The surface that the binder covers on its target, a class I SAM-dependent methyltransferase from Halobacillus, consists mostly of helices and loops, with greasy patches lying among lysines and histidines. All structures and outcomes here are computed, with designs judged from predicted interfaces and not from measurements.

Target sequence: MKKEKLIKKYDSHVELHSKQHPTIEQWRERLLDGVQGNVLESGVGTGANFPYYERDIRLTGVDFSPKMIERAREEAEGLGIEANLFVEDIEEVELEPNQFDYVVSTLTLCSYPNPVEVLNRFAEWCKDDGEVLLLEHGRSTKPSIGTIQKWVDPVFHQIAGCHSDHMTLDLIKESNLTVTKAESHWSGIFHLVWARPRA

Starting binder sequence: SKEARDQAEKLLEMAQNPNLDDDDLGVIYMGALTFALTVGEDLADEVDDEMYEKLINQPYLRLGFEMAVHFYEMGEARN

Co-folded model of the target and the binder:
């Protein structure tokens, strides 16, 4: 009920304007430019990334939610993307190591109880010459924003089941990934990260 | 509510500033996100229809609202 009311009224008015400014979609397009081959996406959600993939990729997608996977299958079908989508917990799923050309995760890291361990699993599944691509939000570098994020995080966690105050780049650096390129936006609230499995 | 309408007016005033920089966008985003998460589905009822339309048509506030929906969906997926 809450979600439907907010989405319905929001979608009808703002779809017309969102593409004129830097947005999540522009960031998705930049991050995912050139993604092809065997692709794993963790936390596919409703398939918001799918429009930005080459149509001839072979997508393996994982999400904990059956509802999300159902919507993602509809999106993949509508775009003509070959997708193998699973309802699984990314912390429990078993996949062959050194398998994927790309591992993609966007706006999901905050929801994992053990984010460094999840990142290490991405590194294991990614080919040695592959890439891990991340679009994540985190704690701002501006103190006033960071204080607001810390103050509201308990409510944020109650509603969304994740944390708004992660030090996202530090978490990635603690993992078995090597960051090759990073962009930070809006004083460190959003990060685009290109990484490779650590040698 | 008066509190919600006052907060909405503050967000609109901040977002209409012609000299916004990257830090300002972060503040505006967090304000909009927090507002949407705390008010939730009652946003349209807590402000009037005219204010609601102004909020959702402001591009910088819109992104905060889009992220609120994203995080709400994540919470529902976790049960």
């Amino acid at each position: 009920m809450k979600k439907e009311k907010l989405i319905k009224k929001y979608d009808s008015h703002v779809e017309l304007h969102s593409k004129q400014h830097p947005t999540i979609e522009q960031w998705r397009e930049r991050l995912l430019d050139g993604v092809q081959g065997n692709v794993l996406e963790s936390g596919v959600g409703t398939g918001a990334n799918f429009p930005y993939y080459e149509r001839d990729i072979r997508l393996t997608g994982v999400d904990f939610s059956p509802k999300m996977i159902e919507r993602a299958r509809e999106e993949a079908e509508g775009l003509g993307i070959e997708a193998n989508l699973f309802v699984e917990d990314i912390e429990e799923v078993e996949l062959e190591p050194n398998q994927f050309d790309y591992v993609v995760s966007t706006l999901t890291l905050c929801s994992y109880p053990n984010p460094v361990e999840v990142l290490n699993r991405f590194a294991e599944w990614c080919k040695d010459d592959g890439e891990v691509l991340l679009l994540e939000h985190g704690r701002s570098t501006k103190p006033s924003i960071g204080t607001i994020q810390k103050w509201v995080d308990p409510v944020f966690h109650q509603i969304a089941g994740c944390h708004s105050d992660h030090m996202t780049l530090d978490l990635i650096k603690e993992s078995n990934l090597t960051v090759t390129k990073a962009e930070s936006h809006w004083s460190g609230i959003f990060h685009l990260v290109w990484a490779r499995p650590r040698a | 509510s008066k509190e919600a309408r006052d907060q909405a007016e503050k967000l609109l005033e901040m977002a209409q500033n012609p000299n916004l920089d990257d830090d300002d966008l972060g503040v505006i985003y967090m304000g909009a996100l927090t507002f949407a998460l705390t008010v939730g589905e009652d946003l349209a009822d807590e402000v009037d229809d005219e204010m609601y339309e102004k909020l959702i048509n402001q591009p910088y506030l819109r992104l905060g609202f889009e992220m609120a929906v994203h995080f709400y969906e994540m919470g529902e997926a976790r049960n």

Each candidate is made from the incumbent, the best design so far, and compared with it.

The first candidate changes E to D at position 41, F to L at 71 and E to Q at 73, and is disfavored by the calculation. In helix 4, binder F71 lies against target H137, F156, A160 and C162, whereas leucine keeps only A160. D41 forms a salt bridge with target K3, and Q73 leaves that lysine for M68. An underfilled site at 71 is a plausible cause, though the edits are not separated.

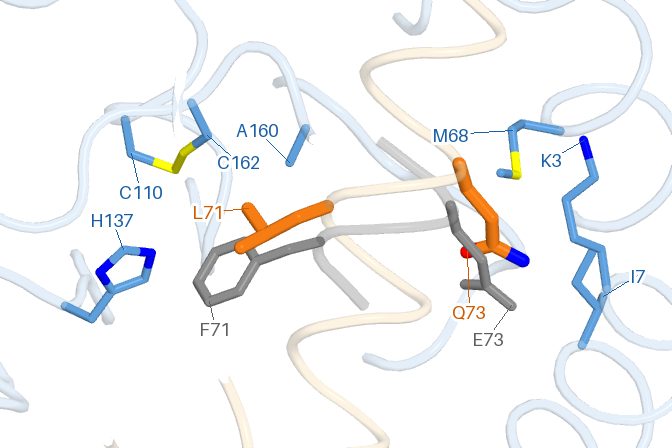
F to L at 71 and E to Q at 73 near target K3, M68, H137 and A160, with old side chains gray, new ones orange and target residues blue. In every panel, a dashed line is a polar contact in that particular model; the discussion ignores those that don't recur across predictions.

Changing L to F at position 33 leaves the prediction about level. In helix 2, the leucine only grazes target F156, while phenylalanine rests against it. Aromatic rings often pair well, but this contact brings no evident gain, and L33 stays.

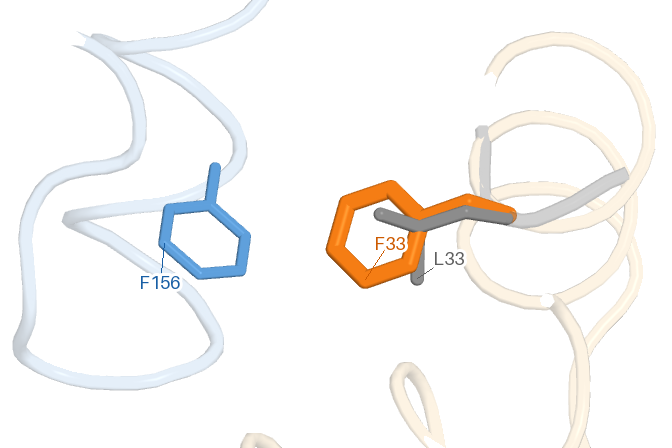
L to F at 33 beside target F156.

A candidate with E to W at position 41 and A to T at 77 scores alongside the incumbent. The tryptophan, in helix 3, trades target M1 and K2 for K2, K3 and L6, and the threonine reaches target S65. Binder V69 meanwhile moves from target L6 to Y10. The added bulk yields no net advantage, and neither edit is kept.

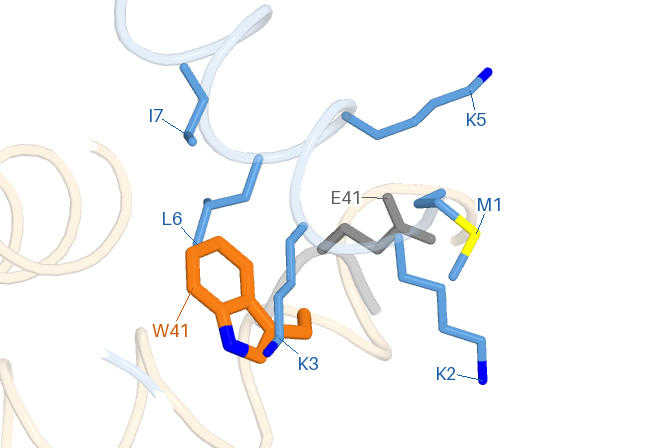
E to W at 41 near target M1, K2, K3 and L6.

With E to D at position 41 and R to D at 62, the calculation again shows no preference. D41 hydrogen-bonds to the backbone of target K2 and touches K5. Position 62 gives up its contact and backbone hydrogen bond with target Y10 for a hydrogen bond to H21. The exchanges may simply balance, and the incumbent stands.

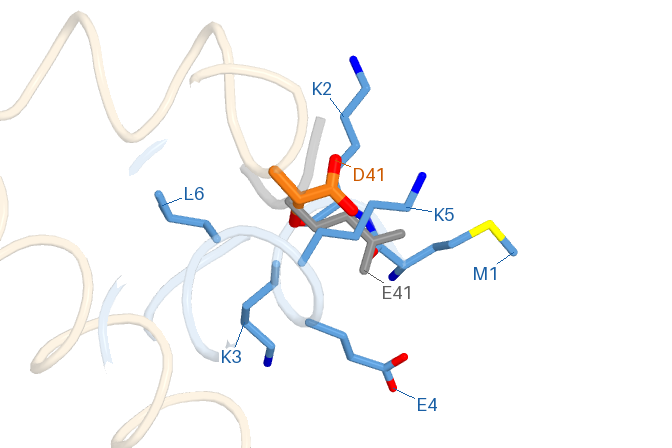
E to D at 41 near target M1, K2 and K5.

Next comes R to A at position 62, which comes out roughly even. The binder shifts on the target: position 62 leaves target Y10 for H21, and binder I56 meets target H17. The long, charged side chain appears dispensable in this design, but removing it gains nothing, so R62 remains.

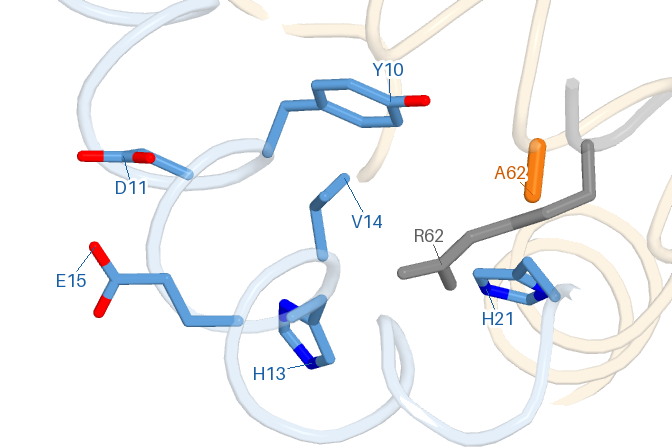
R to A at 62 near target Y10 and H21.

Combining Y to W at position 29 with R to V at 78 puts the candidate far behind in the prediction. Binder Y29 had nestled against target W186, I189 and F190, and R78 had hydrogen-bonded to the backbone of target S111. The edited binder cannot be placed reliably, so there are no new contacts to interpret. Tryptophan may crowd its site, and valine cannot make the arginine's bond, but either explanation is conjecture.

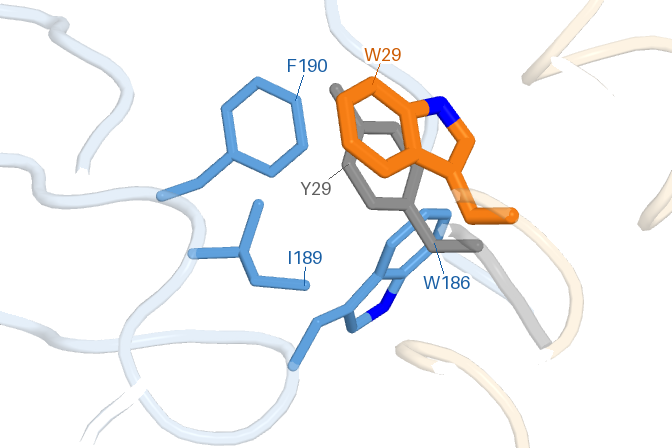
Y to W at 29 near target W186, I189 and F190.

On changing I to K at position 56, the modelled interface improves. The isoleucine in helix 3 only brushes target K9 and Y10, and the lysine finds no lasting partner. Elsewhere, binder D22 gains a backbone hydrogen bond with target S187, and binder M74 reaches target C110. Lysine may better suit an exposed position, but its own contacts do not explain the gain. This candidate becomes the incumbent.

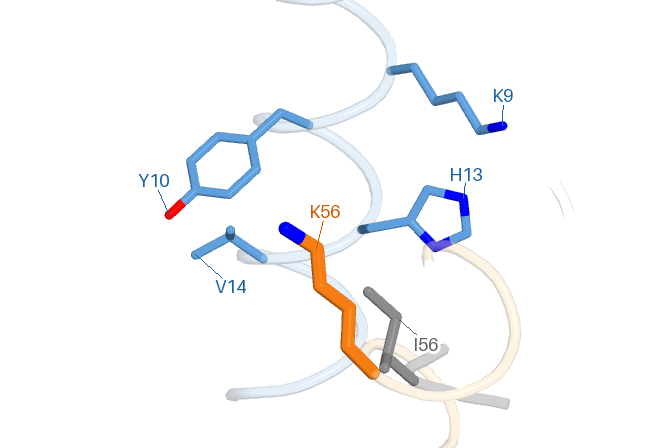
I to K at 56 near target K9 and Y10.

The pair H to N at position 70 and M to F at 74 scores below the incumbent. Binder H70 had touched target L107 and hydrogen-bonded to its backbone, but the shorter asparagine holds no contact. Flexible M74 had fitted against target C110 and S111, while the rigid phenylalanine merely skims F64. Binder D22 also loses its bonds to target S187. Both edits weaken local contacts, so either could be responsible.

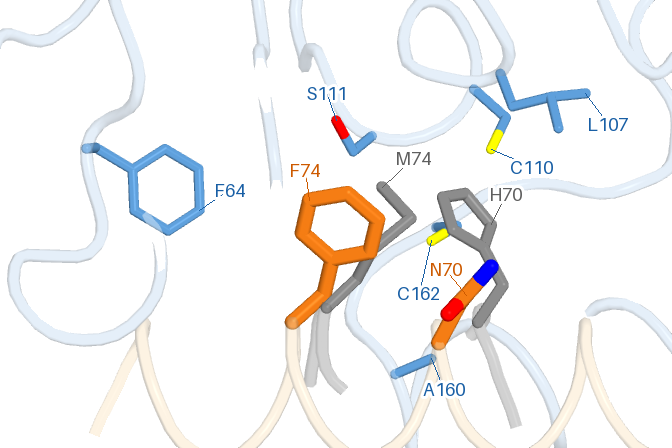
H to N at 70 and M to F at 74 near target F64, L107, C110 and S111.

Introducing V to Y at position 27 and D to Y at 48 is strongly favored by the calculation. Where the valine touched only target I145, Y27 spreads across I145, I148, Q149 and I189. D48 had no persistent partner, but Y48 lies against target L6, K9, Y10 and H13, and hydrogen-bonds to H13. Tyrosine plausibly suits both mixed surfaces because it joins a broad ring to a polar tip.

The binder also repositions, bringing its first helix against target W151 and V155, while binder D22 loses contacts with target W186 and S187. The credit cannot be divided between the tyrosines, and both pass into the new incumbent.

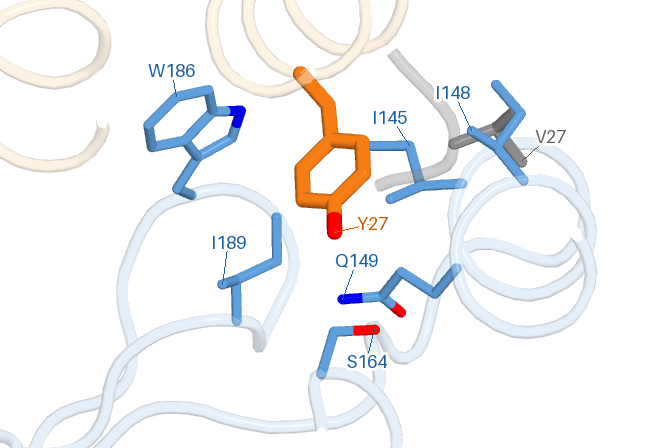
V to Y at 27 near target I145, I148, Q149 and I189, with the old binder laid onto the new pose.

Little changes in the prediction with D to E at position 45 and Y to R at 60. Either acid forms a salt bridge with target K9, and arginine lies against target W186 as tyrosine did. Preserved partners fit the level result, and the candidate is set aside.

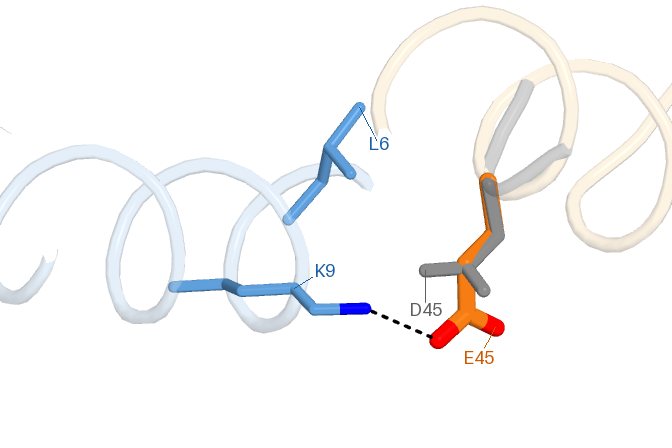
D to E at 45 near target L6 and K9.

A candidate carrying D to E at position 24, G to I at 31 and Y to R at 60 comes out ahead in the prediction. E24 keeps the hydrogen bond to target S144 and exchanges a salt bridge with K142 for packing against K142 and I145. Glycine offered no side chain, whereas I31 reaches the hydrophobic target residues V152 and F156. R60 stays against target W186, and binder D23 gains a bond to the backbone of target S187. Filling the space at 31 is an attractive explanation, though no variant isolates it. All three edits are carried forward.

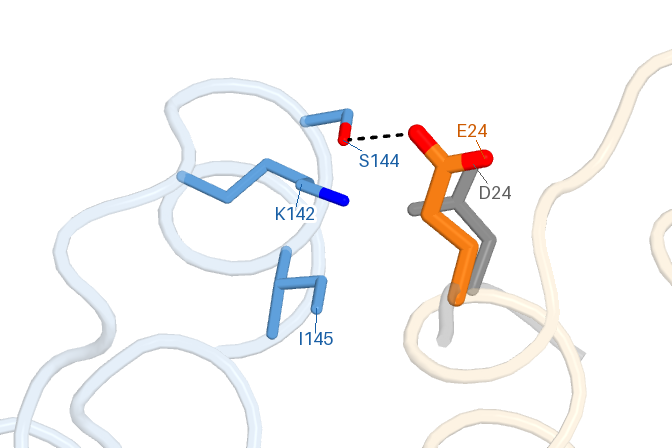
D to E at 24 near target K142, S144 and I145.

Making R to D at position 62 and L to D at 63 leaves the modelled interface about as good as before. D62 loses the arginine's bonds to the backbone of target K19 and H21, but bonds to Y10. D63 covers less than leucine, yet keeps target W27 and W186 and bonds to the backbone of I24. The new hydrogen bonds may offset the lost contacts. The incumbent is retained.

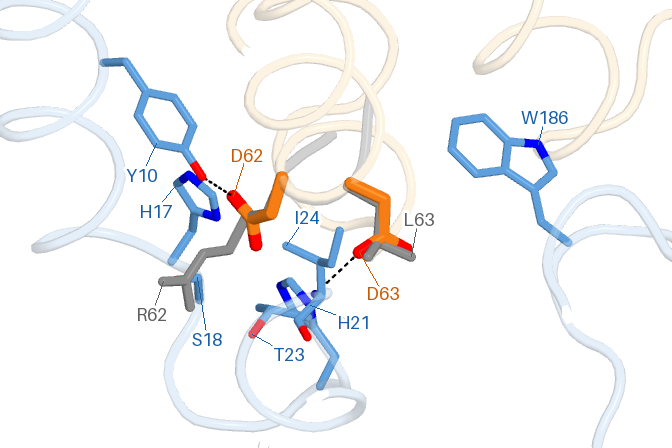
R to D at 62 and L to D at 63 near target Y10, H21, T23, I24 and W186.

With D to F at position 23 and M to I at 30, the modelled interface deteriorates sharply. Binder D23 had made hydrogen bonds with target W186 and S187, including the serine's backbone and side chain. Phenylalanine keeps only a nonpolar contact with W186, which position 30 touches before and after. The lost polar network is the likelier cause, although a branched isoleucine could also disturb helix 2.

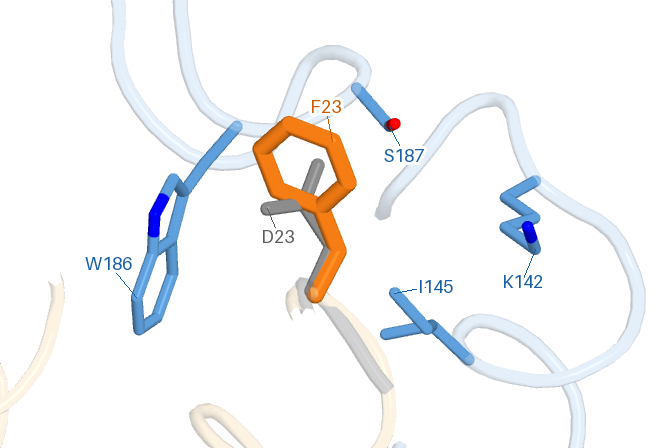
D to F at 23 near target W186 and S187.

The single edit M to F at position 30 is neither favored nor disfavored. Both side chains lie against target W186, while elsewhere binder F71 gains target A160 and binder E76 loses its salt bridge with target K3. M30 stays. Methionine is evidently replaceable, which adds some weight to D23 as the source of the preceding loss.

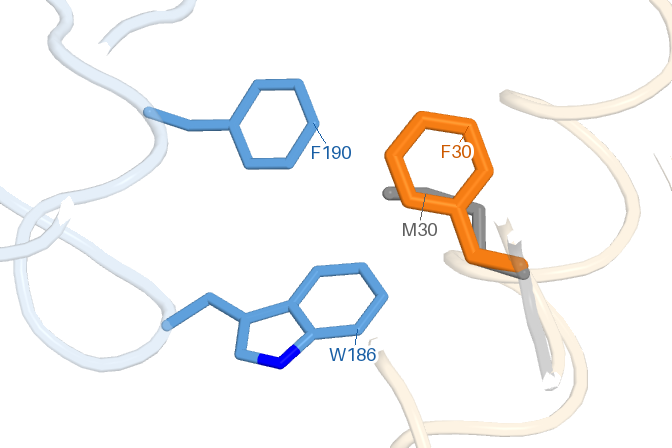
M to F at 30 near target W186 and F190.

Together, Y to D at position 48, Q to S at 58 and R to Y at 60 score far below the incumbent. D48 loses the tyrosine's whole patch, from target L6 to H13. S58, in a loop, lacks the backbone hydrogen bond with target H21, and position 60 moves from target W186 to H21. The binder shifts, and its Q7 leaves target W151, V152 and V155. Since tyrosine at 60 served well in earlier incumbents, suspicion falls mainly on position 48, though 58 may contribute.

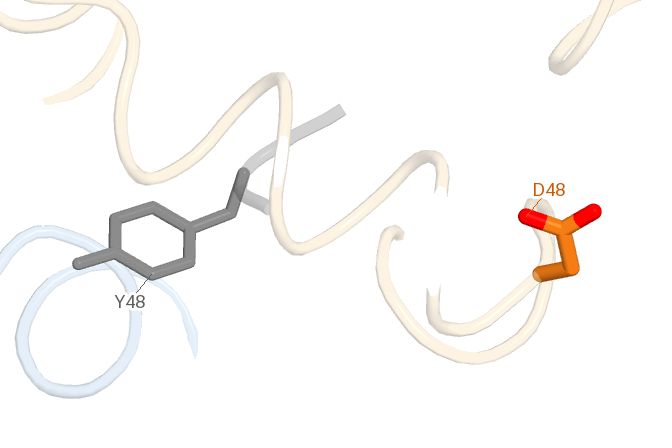
Y to D at 48, with the old binder laid onto the new pose and no target residue near enough to draw.

Changing R to I at position 78 makes no clear difference to the calculation. The arginine touches target F64 and G161 and hydrogen-bonds to S111, while isoleucine only grazes A160 and G161. R78 is kept, but its contacts seem expendable. This hints that tryptophan at 29 caused the earlier setback involving valine at 78, although the design has changed since.

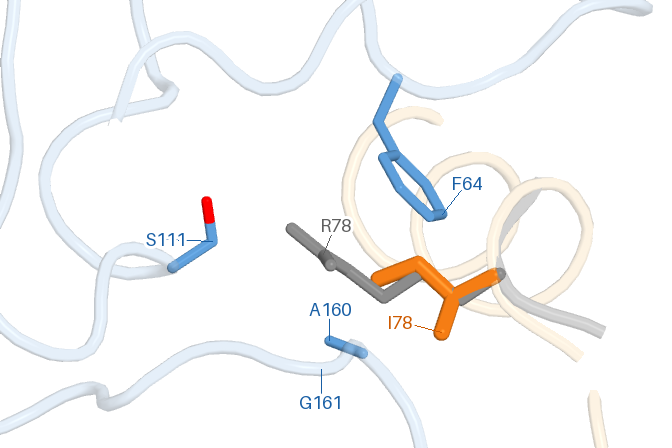
R to I at 78 near target F64, S111, A160 and G161.

The best design overall is therefore the incumbent carrying E24, Y27, I31, Y48, K56 and R60. It scores far above the start, and its interface is predicted with confidence.

Final binder sequence: SKEARDQAEKLLEMAQNPNLDDDELGYIYMIALTFALTVGEDLADEVYDEMYEKLKNQPRLRLGFEMAVHFYEMGEARN

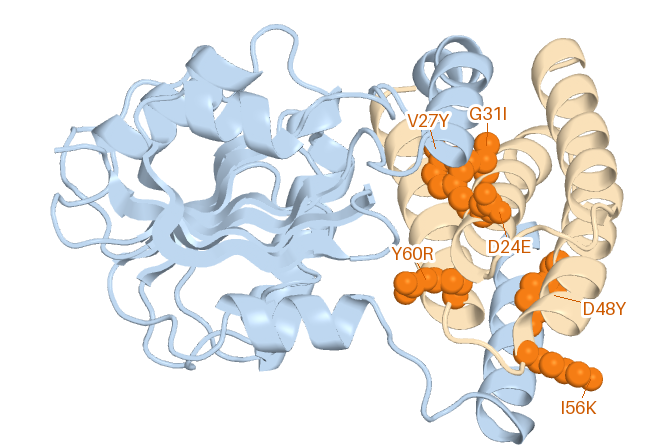
The final complex, with the target pale blue, the binder pale orange and side chains that differ from the start as orange spheres.

For this target, the predictions favor broad, partly hydrophobic side chains on separate patches: tyrosine at binder position 48 against target L6, K9, Y10 and H13, and tyrosine at 27 against target I145, I148, Q149 and I189. Isoleucine at 31 joins binder F35 over target V152 and F156. They also favor keeping a hydrogen-bonding aspartate at 23 for target W186 and S187, and, along helix 4, histidine at 70 for the backbone of target L107, an aromatic ring at 71 and flexible methionine at 74. These preferences come from grouped edits, so individual contributions remain uncertain. Only the preference for lysine over isoleucine at 56 is shown by a lone edit.

Positions 30, 33, 41, 62 and 78 tolerate some variation, and extra contact there brings no predicted reward. The changes to avoid are those found in disfavored candidates: stripping the ring from 48 or 71, making 23 nonpolar, shortening 70 while stiffening 74, and possibly enlarging 29.